# Single and paired replacements in a minibinder against a sigma factor-like protein

Target, a sigma factor-like helix-turn-helix DNA-binding protein from Coprobacillaceae: MDIYRQIVNMGIDQLIDTSSLIQNIKKREMISYMEQCLLHLTQKQKTRIYKYYYQGKTKVSIAKEENVSEGAIRKSLSQSIYQLRKMMYVYLR

Starting binder, 89 residues: MKNELLYLAFQLEVILGPWAEEKLESFREAAASGANVSEEELIDFLEAIADDYFEEAIKSSENGERFKKIREFFREAFREFREELKKKQ

This is the structural model for those sequences.
Amino acid sequence: MDIYRQIVNMGIDQLIDTSSLIQNIKKREMISYMEQCLLHLTQKQKTRIYKYYYQGKTKVSIAKEENVSEGAIRKSLSQSIYQLRKMMYVYLR
Amino acid sequence: MKNELLYLAFQLEVILGPWAEEKLESFREAAASGANVSEEELIDFLEAIADDYFEEAIKSSENGERFKKIREFFREAFREFREELKKKQ
Repeated sequence: MDIYRQIVNMGIDQLIDTSSLIQNIKKREMISYMEQCLLHLTQKQKTRIYKYYYQGKTKVSIAKEENVSEGAIRKSLSQSIYQLRKMMYVYLR
Repeated sequence: MKNELLYLAFQLEVILGPWAEEKLESFREAAASGANVSEEELIDFLEAIADDYFEEAIKSSENGERFKKIREFFREAFREFREELKKKQ
């Protein structure tokens, strides 16, 4: 439920030292809608997105942390991006 | 600034899809490399990726006008990153 807010809040705390930059980005209609779409992913998908895209961890590192193959992480992230794009398609029409 | 650029790269990957996946992966590796790549080089790298793939998306999409508006969003974001970089210097 709150993983989207946790992703945003945890990233926002570190980015708020340049706060006007992030606030301008978040004011953009498209990006705000994308963040809402993140709420529809599974907890596993959201955690992997956070580790890879916000924490900057490699797919290999995430795989080691979760005791899965790097290929499983790669496929999970690709599926997550595909799902987000499909949801964004409603906005982009 | 690296975290903000990673956030923007994620948004580009969602919008542009498989067209940009390999280059955005290279960008994330460069951003993770530590002190080997300057913030200016990272901005240049990400903007080059965006420019290349937005041009293709605009040509090949039925929603080319929508992609032009999205491209302008990212161009403005890159301008803001460069202004922030100038304040550090």

In the starting complex, binder helix 1 lay along a hydrophobic target surface that included Met30, Ile31, Met34, Ile49, Tyr53, Ile81 and Leu84. Binder helix 3 contacted target Leu21, Arg28, Met30 and Leu92, among others. All structures and binding outcomes here were computed, and none was measured.

Each variant was made from, and compared with, the best design so far, called the reference. All replacements were in the binder.

## 1. Glu4Gln

Glu4, in helix 1, rested against target Ile22. With glutamine there, predicted binding was about the same. Gln4 kept that contact and hydrogen-bonded to target Ser19, while binder Tyr7 lost its hydrogen bond to target Glu35. The starting design remained the reference.

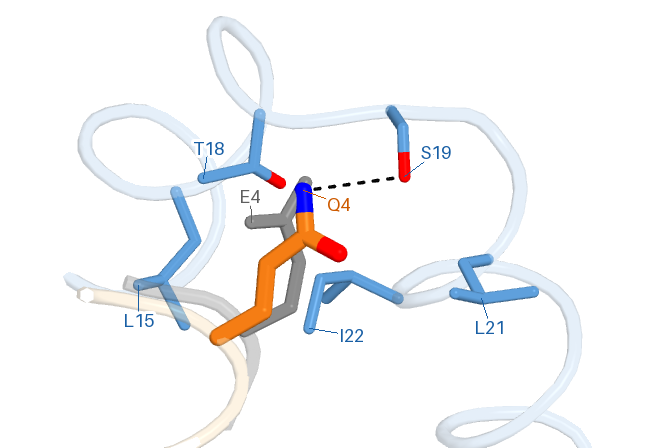
Glu4Gln near target Ser19 and Ile22, with the old side chain gray, the new one orange and target residues blue. The close-ups each come from a single predicted structure, whose polar contacts are dashed; only those that persist from model to model count as bonds in the text.

## 2. Asn3Arg and Val14Phe

In helix 1, Asn3 grazed target Tyr54, while Val14 contacted target Met34 and Leu84 and made a backbone hydrogen bond to Arg85. This variant was predicted to bind more weakly. No reliable pose emerged. Phenylalanine may have been too bulky for the valine site, although Arg3 could also have contributed.

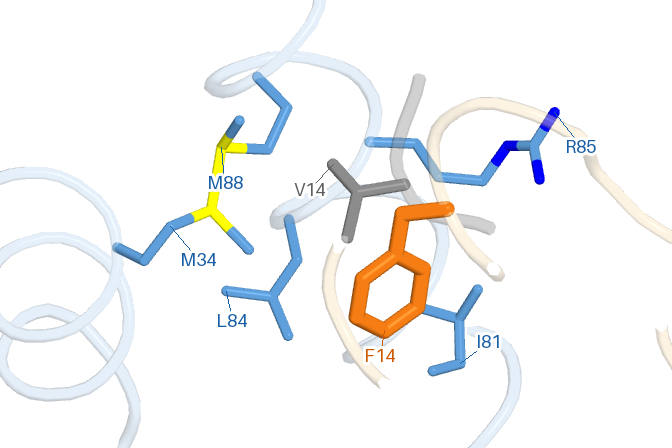
Val14Phe among target Met34, Leu84 and Arg85.

## 3. Glu84Arg

Glu84, in helix 3, had no persistent contact with the target. Reversing its charge left predicted binding essentially unchanged. Arg84 also found no steady partner, which probably explained the indifference to charge.

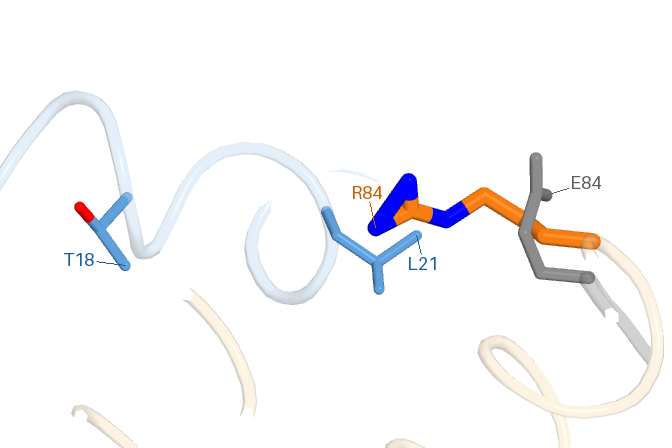
Glu84Arg near target Thr18 and Leu21.

## 4. Val14Glu and Phe81Ile

Val14 sat against target Met34 and Leu84, and Phe81 of helix 3 against target Leu21 and Ile25. Together, the replacements were expected to hurt binding. The variant could not be placed with confidence. A carboxylate among nonpolar side chains was a plausible cost, but its effect was not separated from that of Ile81.

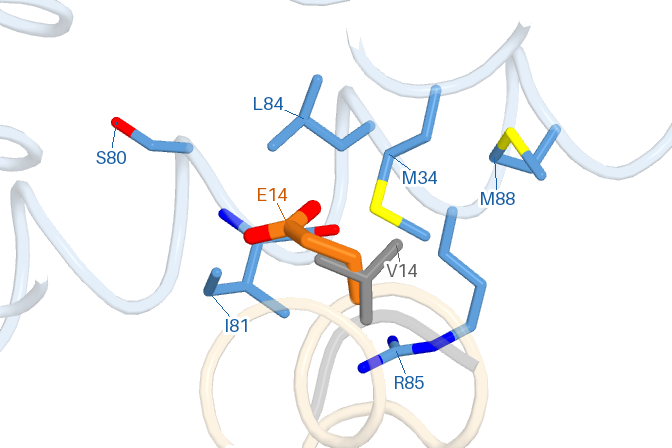
Val14Glu near target Met34, Leu84 and Arg85, with the variant laid onto the earlier design's pose.

## 5. Phe10Lys

Phe10, in helix 1, occupied a pocket formed by target Leu38, Ile49, Tyr53, Ile81 and Leu84. The lysine variant was predicted to bind far worse. Its pose was uncertain. Exchanging the ring for a flexible, charged chain probably sacrificed packing and made the pocket costly to enter.

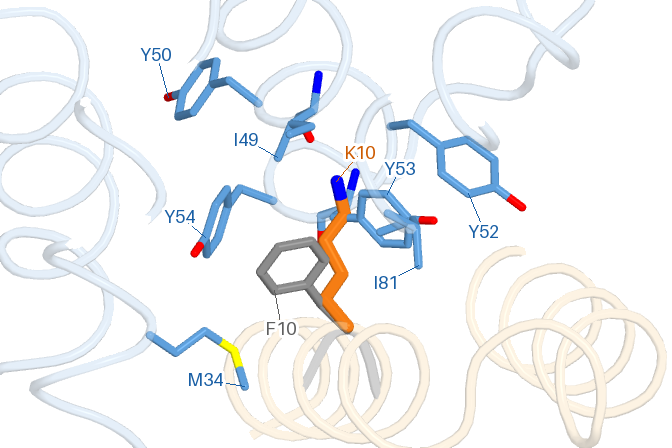
Phe10Lys near target Ile49, Tyr53 and Ile81, with the variant laid onto the earlier design's pose.

## 6. Phe10His

Histidine took the place of the phenyl ring in the same hydrophobic pocket. It was predicted to weaken binding, and no dependable pose was obtained. Aromatic character alone seemed insufficient, perhaps because histidine is smaller and more polar.

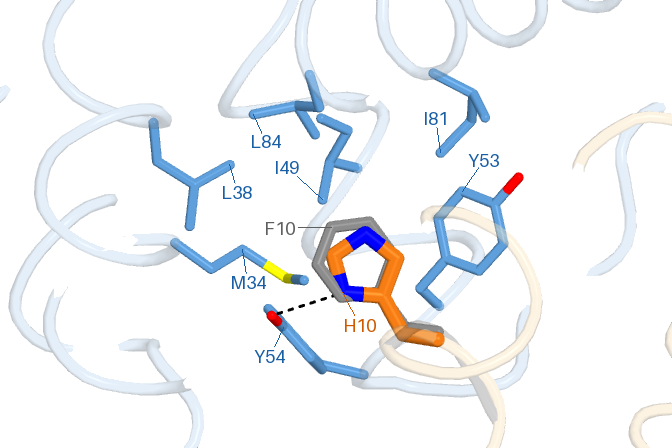
Phe10His among target Leu38, Ile49, Tyr53, Ile81 and Leu84.

## 7. Glu4Gln and Phe74Ser

Glu4 touched target Ile22, and Phe74 of helix 3 touched target Met30. The pair made little difference to predicted binding. Neither new residue held a steady contact, suggesting that the original two were dispensable or were offset by gains elsewhere, such as a hydrogen bond from binder Glu25 to target Tyr52.

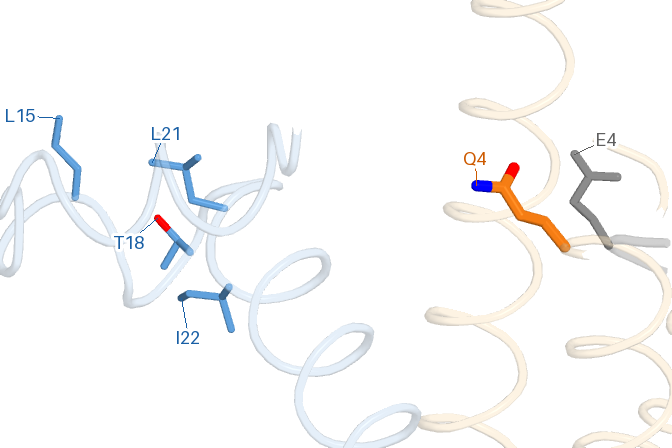
Glu4Gln near target Leu21 and Ile22.

## 8. Phe10Trp and Ile70Val

Phe10 filled the pocket beside target Tyr53, while Ile70 of helix 3 lay against target Met30 and Leu92. The variant was expected to be a weaker binder. It had no well-defined pose. Tryptophan may have overfilled the pocket, valine may have loosened the helix 3 contact, or both.

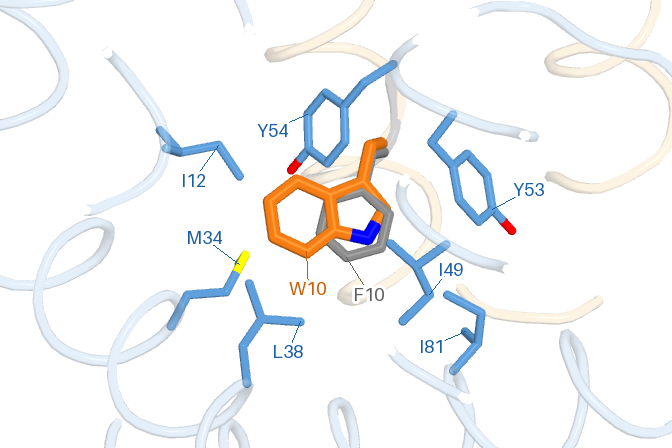
Phe10Trp among target Met34, Leu38, Ile49 and Tyr53.

## 9. Glu76Met

Glu76, in helix 3, packed against target Arg28 and formed a salt bridge with it. Methionine was predicted to bind about equally well. It kept the packing without the charge pair, so that salt bridge apparently contributed little.

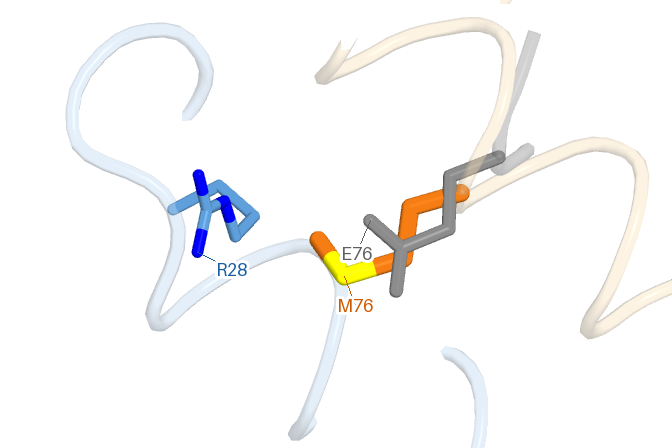
Glu76Met beside target Arg28.

## 10. Glu84Ala

Glu84, which lacked a steady target partner, was shortened to alanine. Predicted binding stayed at roughly the reference level. Ala84 made no lasting contact either, although the pose shifted and a few helix 1 contacts lapsed.

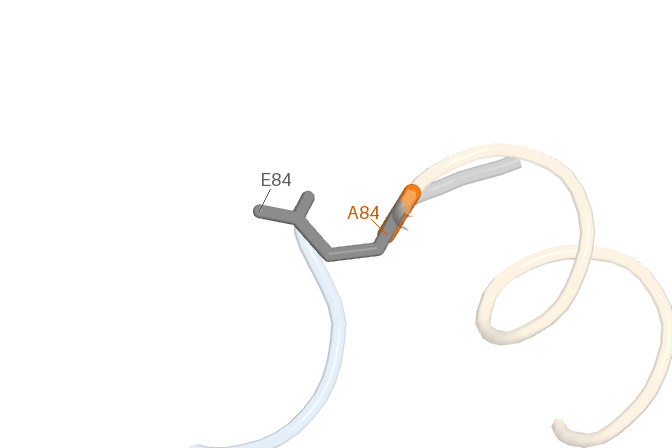
Glu84Ala, with the old binder laid onto the new pose and no target residue close enough to draw.

## 11. Ile15Val

Ile15, in helix 1, contacted target Met30 and Met34. Removing one carbon was expected neither to help nor to hurt appreciably. Val15 retained Met30 and made a backbone hydrogen bond to target Arg85, while binder Glu13 lost its equivalent bond, possibly an even exchange.

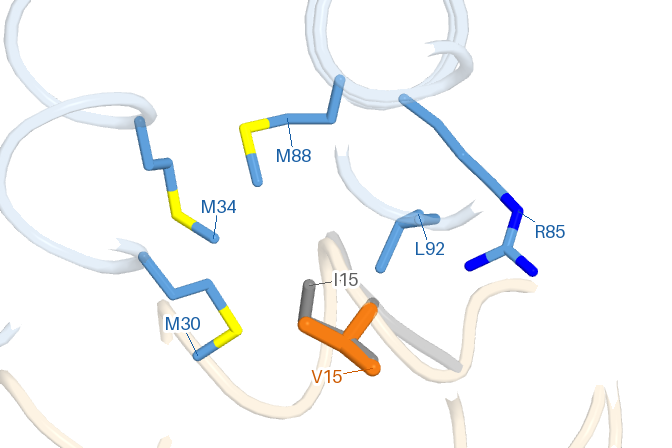
Ile15Val near target Met30, Met34 and Arg85.

## 12. Gln11Leu

Gln11, in helix 1, lay against target Ile31 and Met34. With leucine, the design was predicted to bind much more tightly. Leu11 packed against target Met30 and Met34, and binder Val14 gained packing with target Arg85. Leucine probably suited the methionines better than a polar amide, which is costly to strip of water. This variant became the reference.

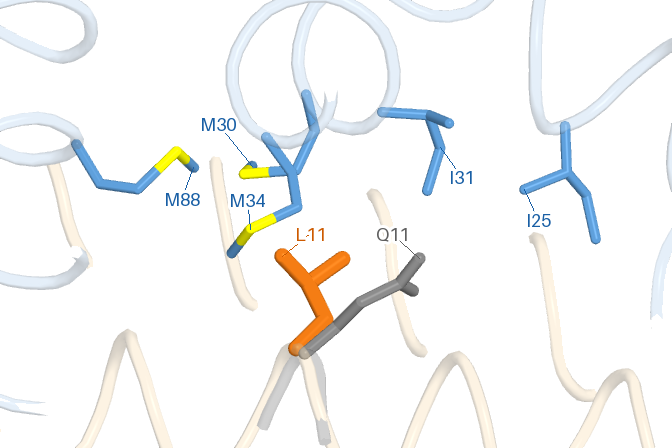
Gln11Leu among target Met30, Ile31 and Met34.

## 13. Val14Thr and Glu84Val

Val14 packed against target Met34, Leu84 and Arg85 and bonded to Arg85 through the backbone, whereas Glu84 had no regular partner. The combination was predicted to bind worse. Thr14 kept the packing but lost the hydrogen bond, and Val84 reached target Leu21. A hydroxyl in a nonpolar site may have been unfavorable, though valine's modest helix propensity at position 84 could also have mattered.

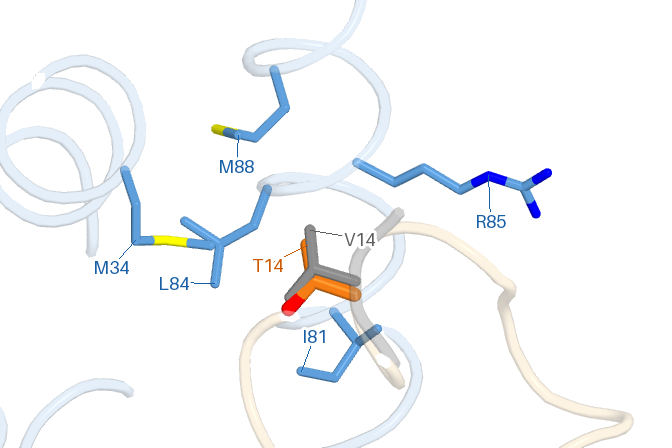
Val14Thr among target Met34, Leu84 and Arg85.

## 14. Glu84Asp

Glu84, still without a stable target contact, was shortened by one methylene. This was expected to hurt binding. Asp84 had no steady partner either, and binder Phe10 lost contact with target Met34. Local contacts did not explain the result, but aspartate may have supported helix 3 less well than glutamate, arginine or alanine.

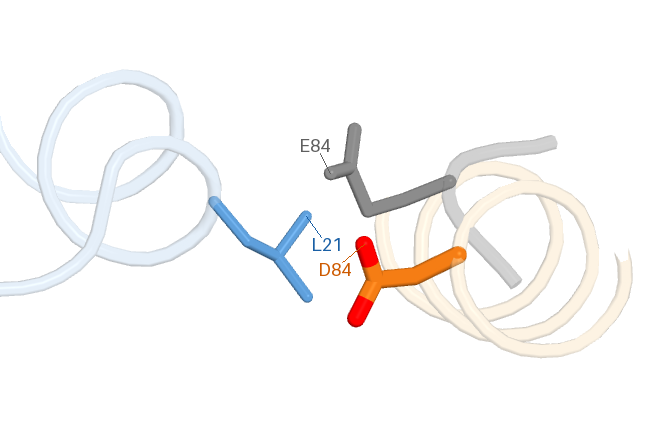
Glu84Asp near target Leu21.

## 15. Ile15Ala and Ile70Thr

In the reference, Ile15 made a backbone hydrogen bond to target Tyr89, and Ile70 contacted target Met30 and Leu92. Weaker binding was predicted for the pair. Ala15 bonded to target Arg85 instead, and Thr70 only brushed Met30. Lost hydrophobic packing was a likely cause, though neither replacement was tested alone.

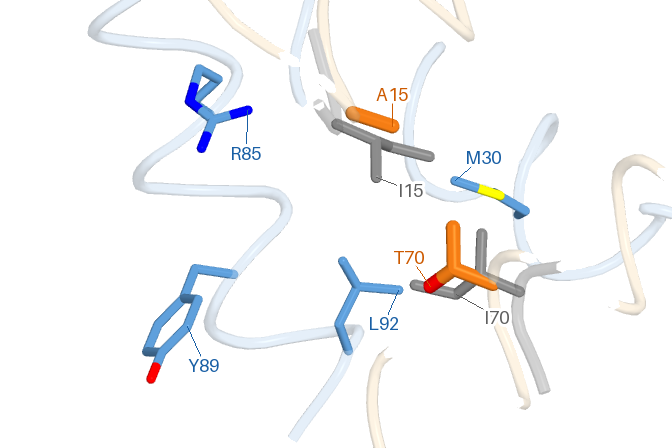
Ile15Ala and Ile70Thr near target Met30, Arg85, Tyr89 and Leu92.

## 16. Glu13Arg

Glu13, in helix 1, packed against and hydrogen-bonded to target Tyr53, and made a backbone hydrogen bond to target Arg85. Arginine was predicted to strengthen binding. It gave up the Tyr53 hydrogen bond, kept the other contacts and reached target Ile81. Binder Val14 also gained target Met88, and binder Arg28 engaged target Tyr52. The longer side chain may have covered the pocket's edge more fully. This variant, carrying Leu11 and Arg13, became the reference.

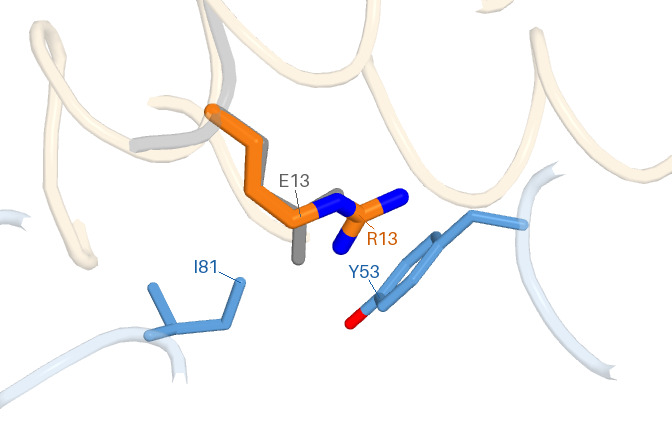
Glu13Arg beside target Tyr53 and Ile81.

## 17. Glu4Gln and Phe81Leu

Neither Glu4 nor Phe81 held a steady target contact in the reference. The double variant was expected to be a stronger binder. Gln4 packed against and hydrogen-bonded to target Ser20, binder Asn3 reached target Asp17, and Leu81 lightly touched target Leu21. A better fit to this loop may have helped, but Glu4Gln alone had been neutral in the starting design, so neither replacement could be credited individually. Both were carried into the new reference.

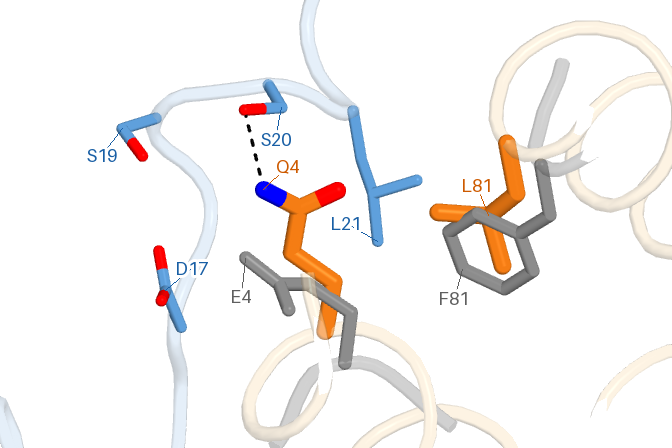
Glu4Gln and Phe81Leu near target Asp17, Ser20 and Leu21.

## 18. Arg28His

Binder Arg28, in helix 1, lay against target Tyr52 and Tyr53 and hydrogen-bonded to Tyr52. Histidine was predicted to weaken binding greatly. His28 bonded to the backbone of target Tyr52 and Lys57 and packed against Tyr52 and Gly56, but no longer touched Tyr53. Binder Arg13 and Val14 both lost their backbone bonds to target Arg85. The shorter side chain may have unsettled helix 1 at a cost its new bonds could not repay.

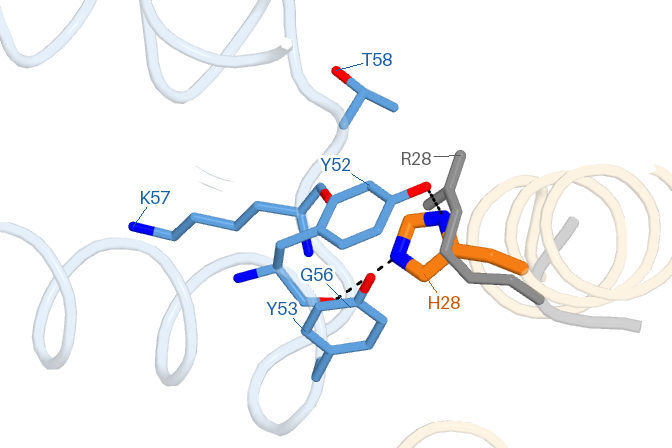
Arg28His near target Tyr52, Tyr53, Gly56 and Lys57.

## What the predictions favored

Variant 17 was the best overall, carrying Glu4Gln, Gln11Leu, Glu13Arg and Phe81Leu. It had a confidently modelled interface and was predicted to bind far better than the starting design.

Final binder: MKNQLLYLAFLLRVILGPWAEEKLESFREAAASGANVSEEELIDFLEAIADDYFEEAIKSSENGERFKKIREFFREAFRELREELKKKQ

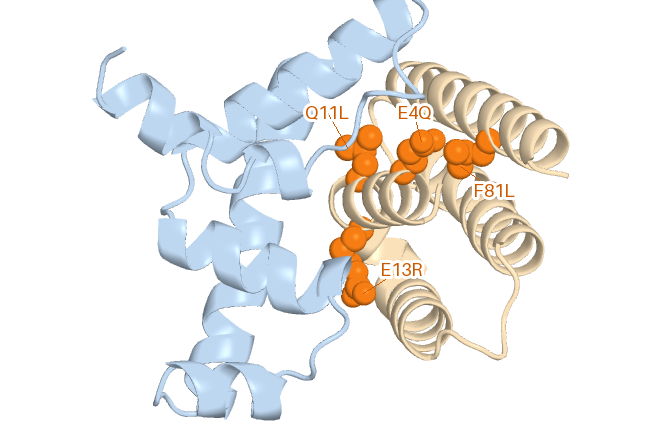
The final complex, with the target pale blue, the binder pale orange and side chains that differ from the start as orange spheres.

Binder helix 1 carried most of the interface. The predictions favored phenylalanine at position 10, in the pocket lined by target Ile49, Tyr53, Ile81 and Leu84, and leucine at position 11 beside target Met30. They also favored arginine at position 13 near target Ile81, and at position 28 against target Tyr52 and Tyr53. A compact nonpolar valine at position 14 and isoleucine at position 70 appeared worth keeping, although the evidence came only from paired replacements. Gln4 and Leu81 were favored as a pair, beside the target loop around Ser20.

The predictions argued against charged or polar side chains at binder position 10, histidine at position 28 and aspartate at position 84, and more tentatively against extra bulk at positions 10 and 14 or polarity at 14. Positions 15, 74 and 76 tolerated some change in the starting design. Overall, well-fitted nonpolar packing and preserved backbone bonds to target Arg85 seemed to matter more than additional polar contacts at the periphery.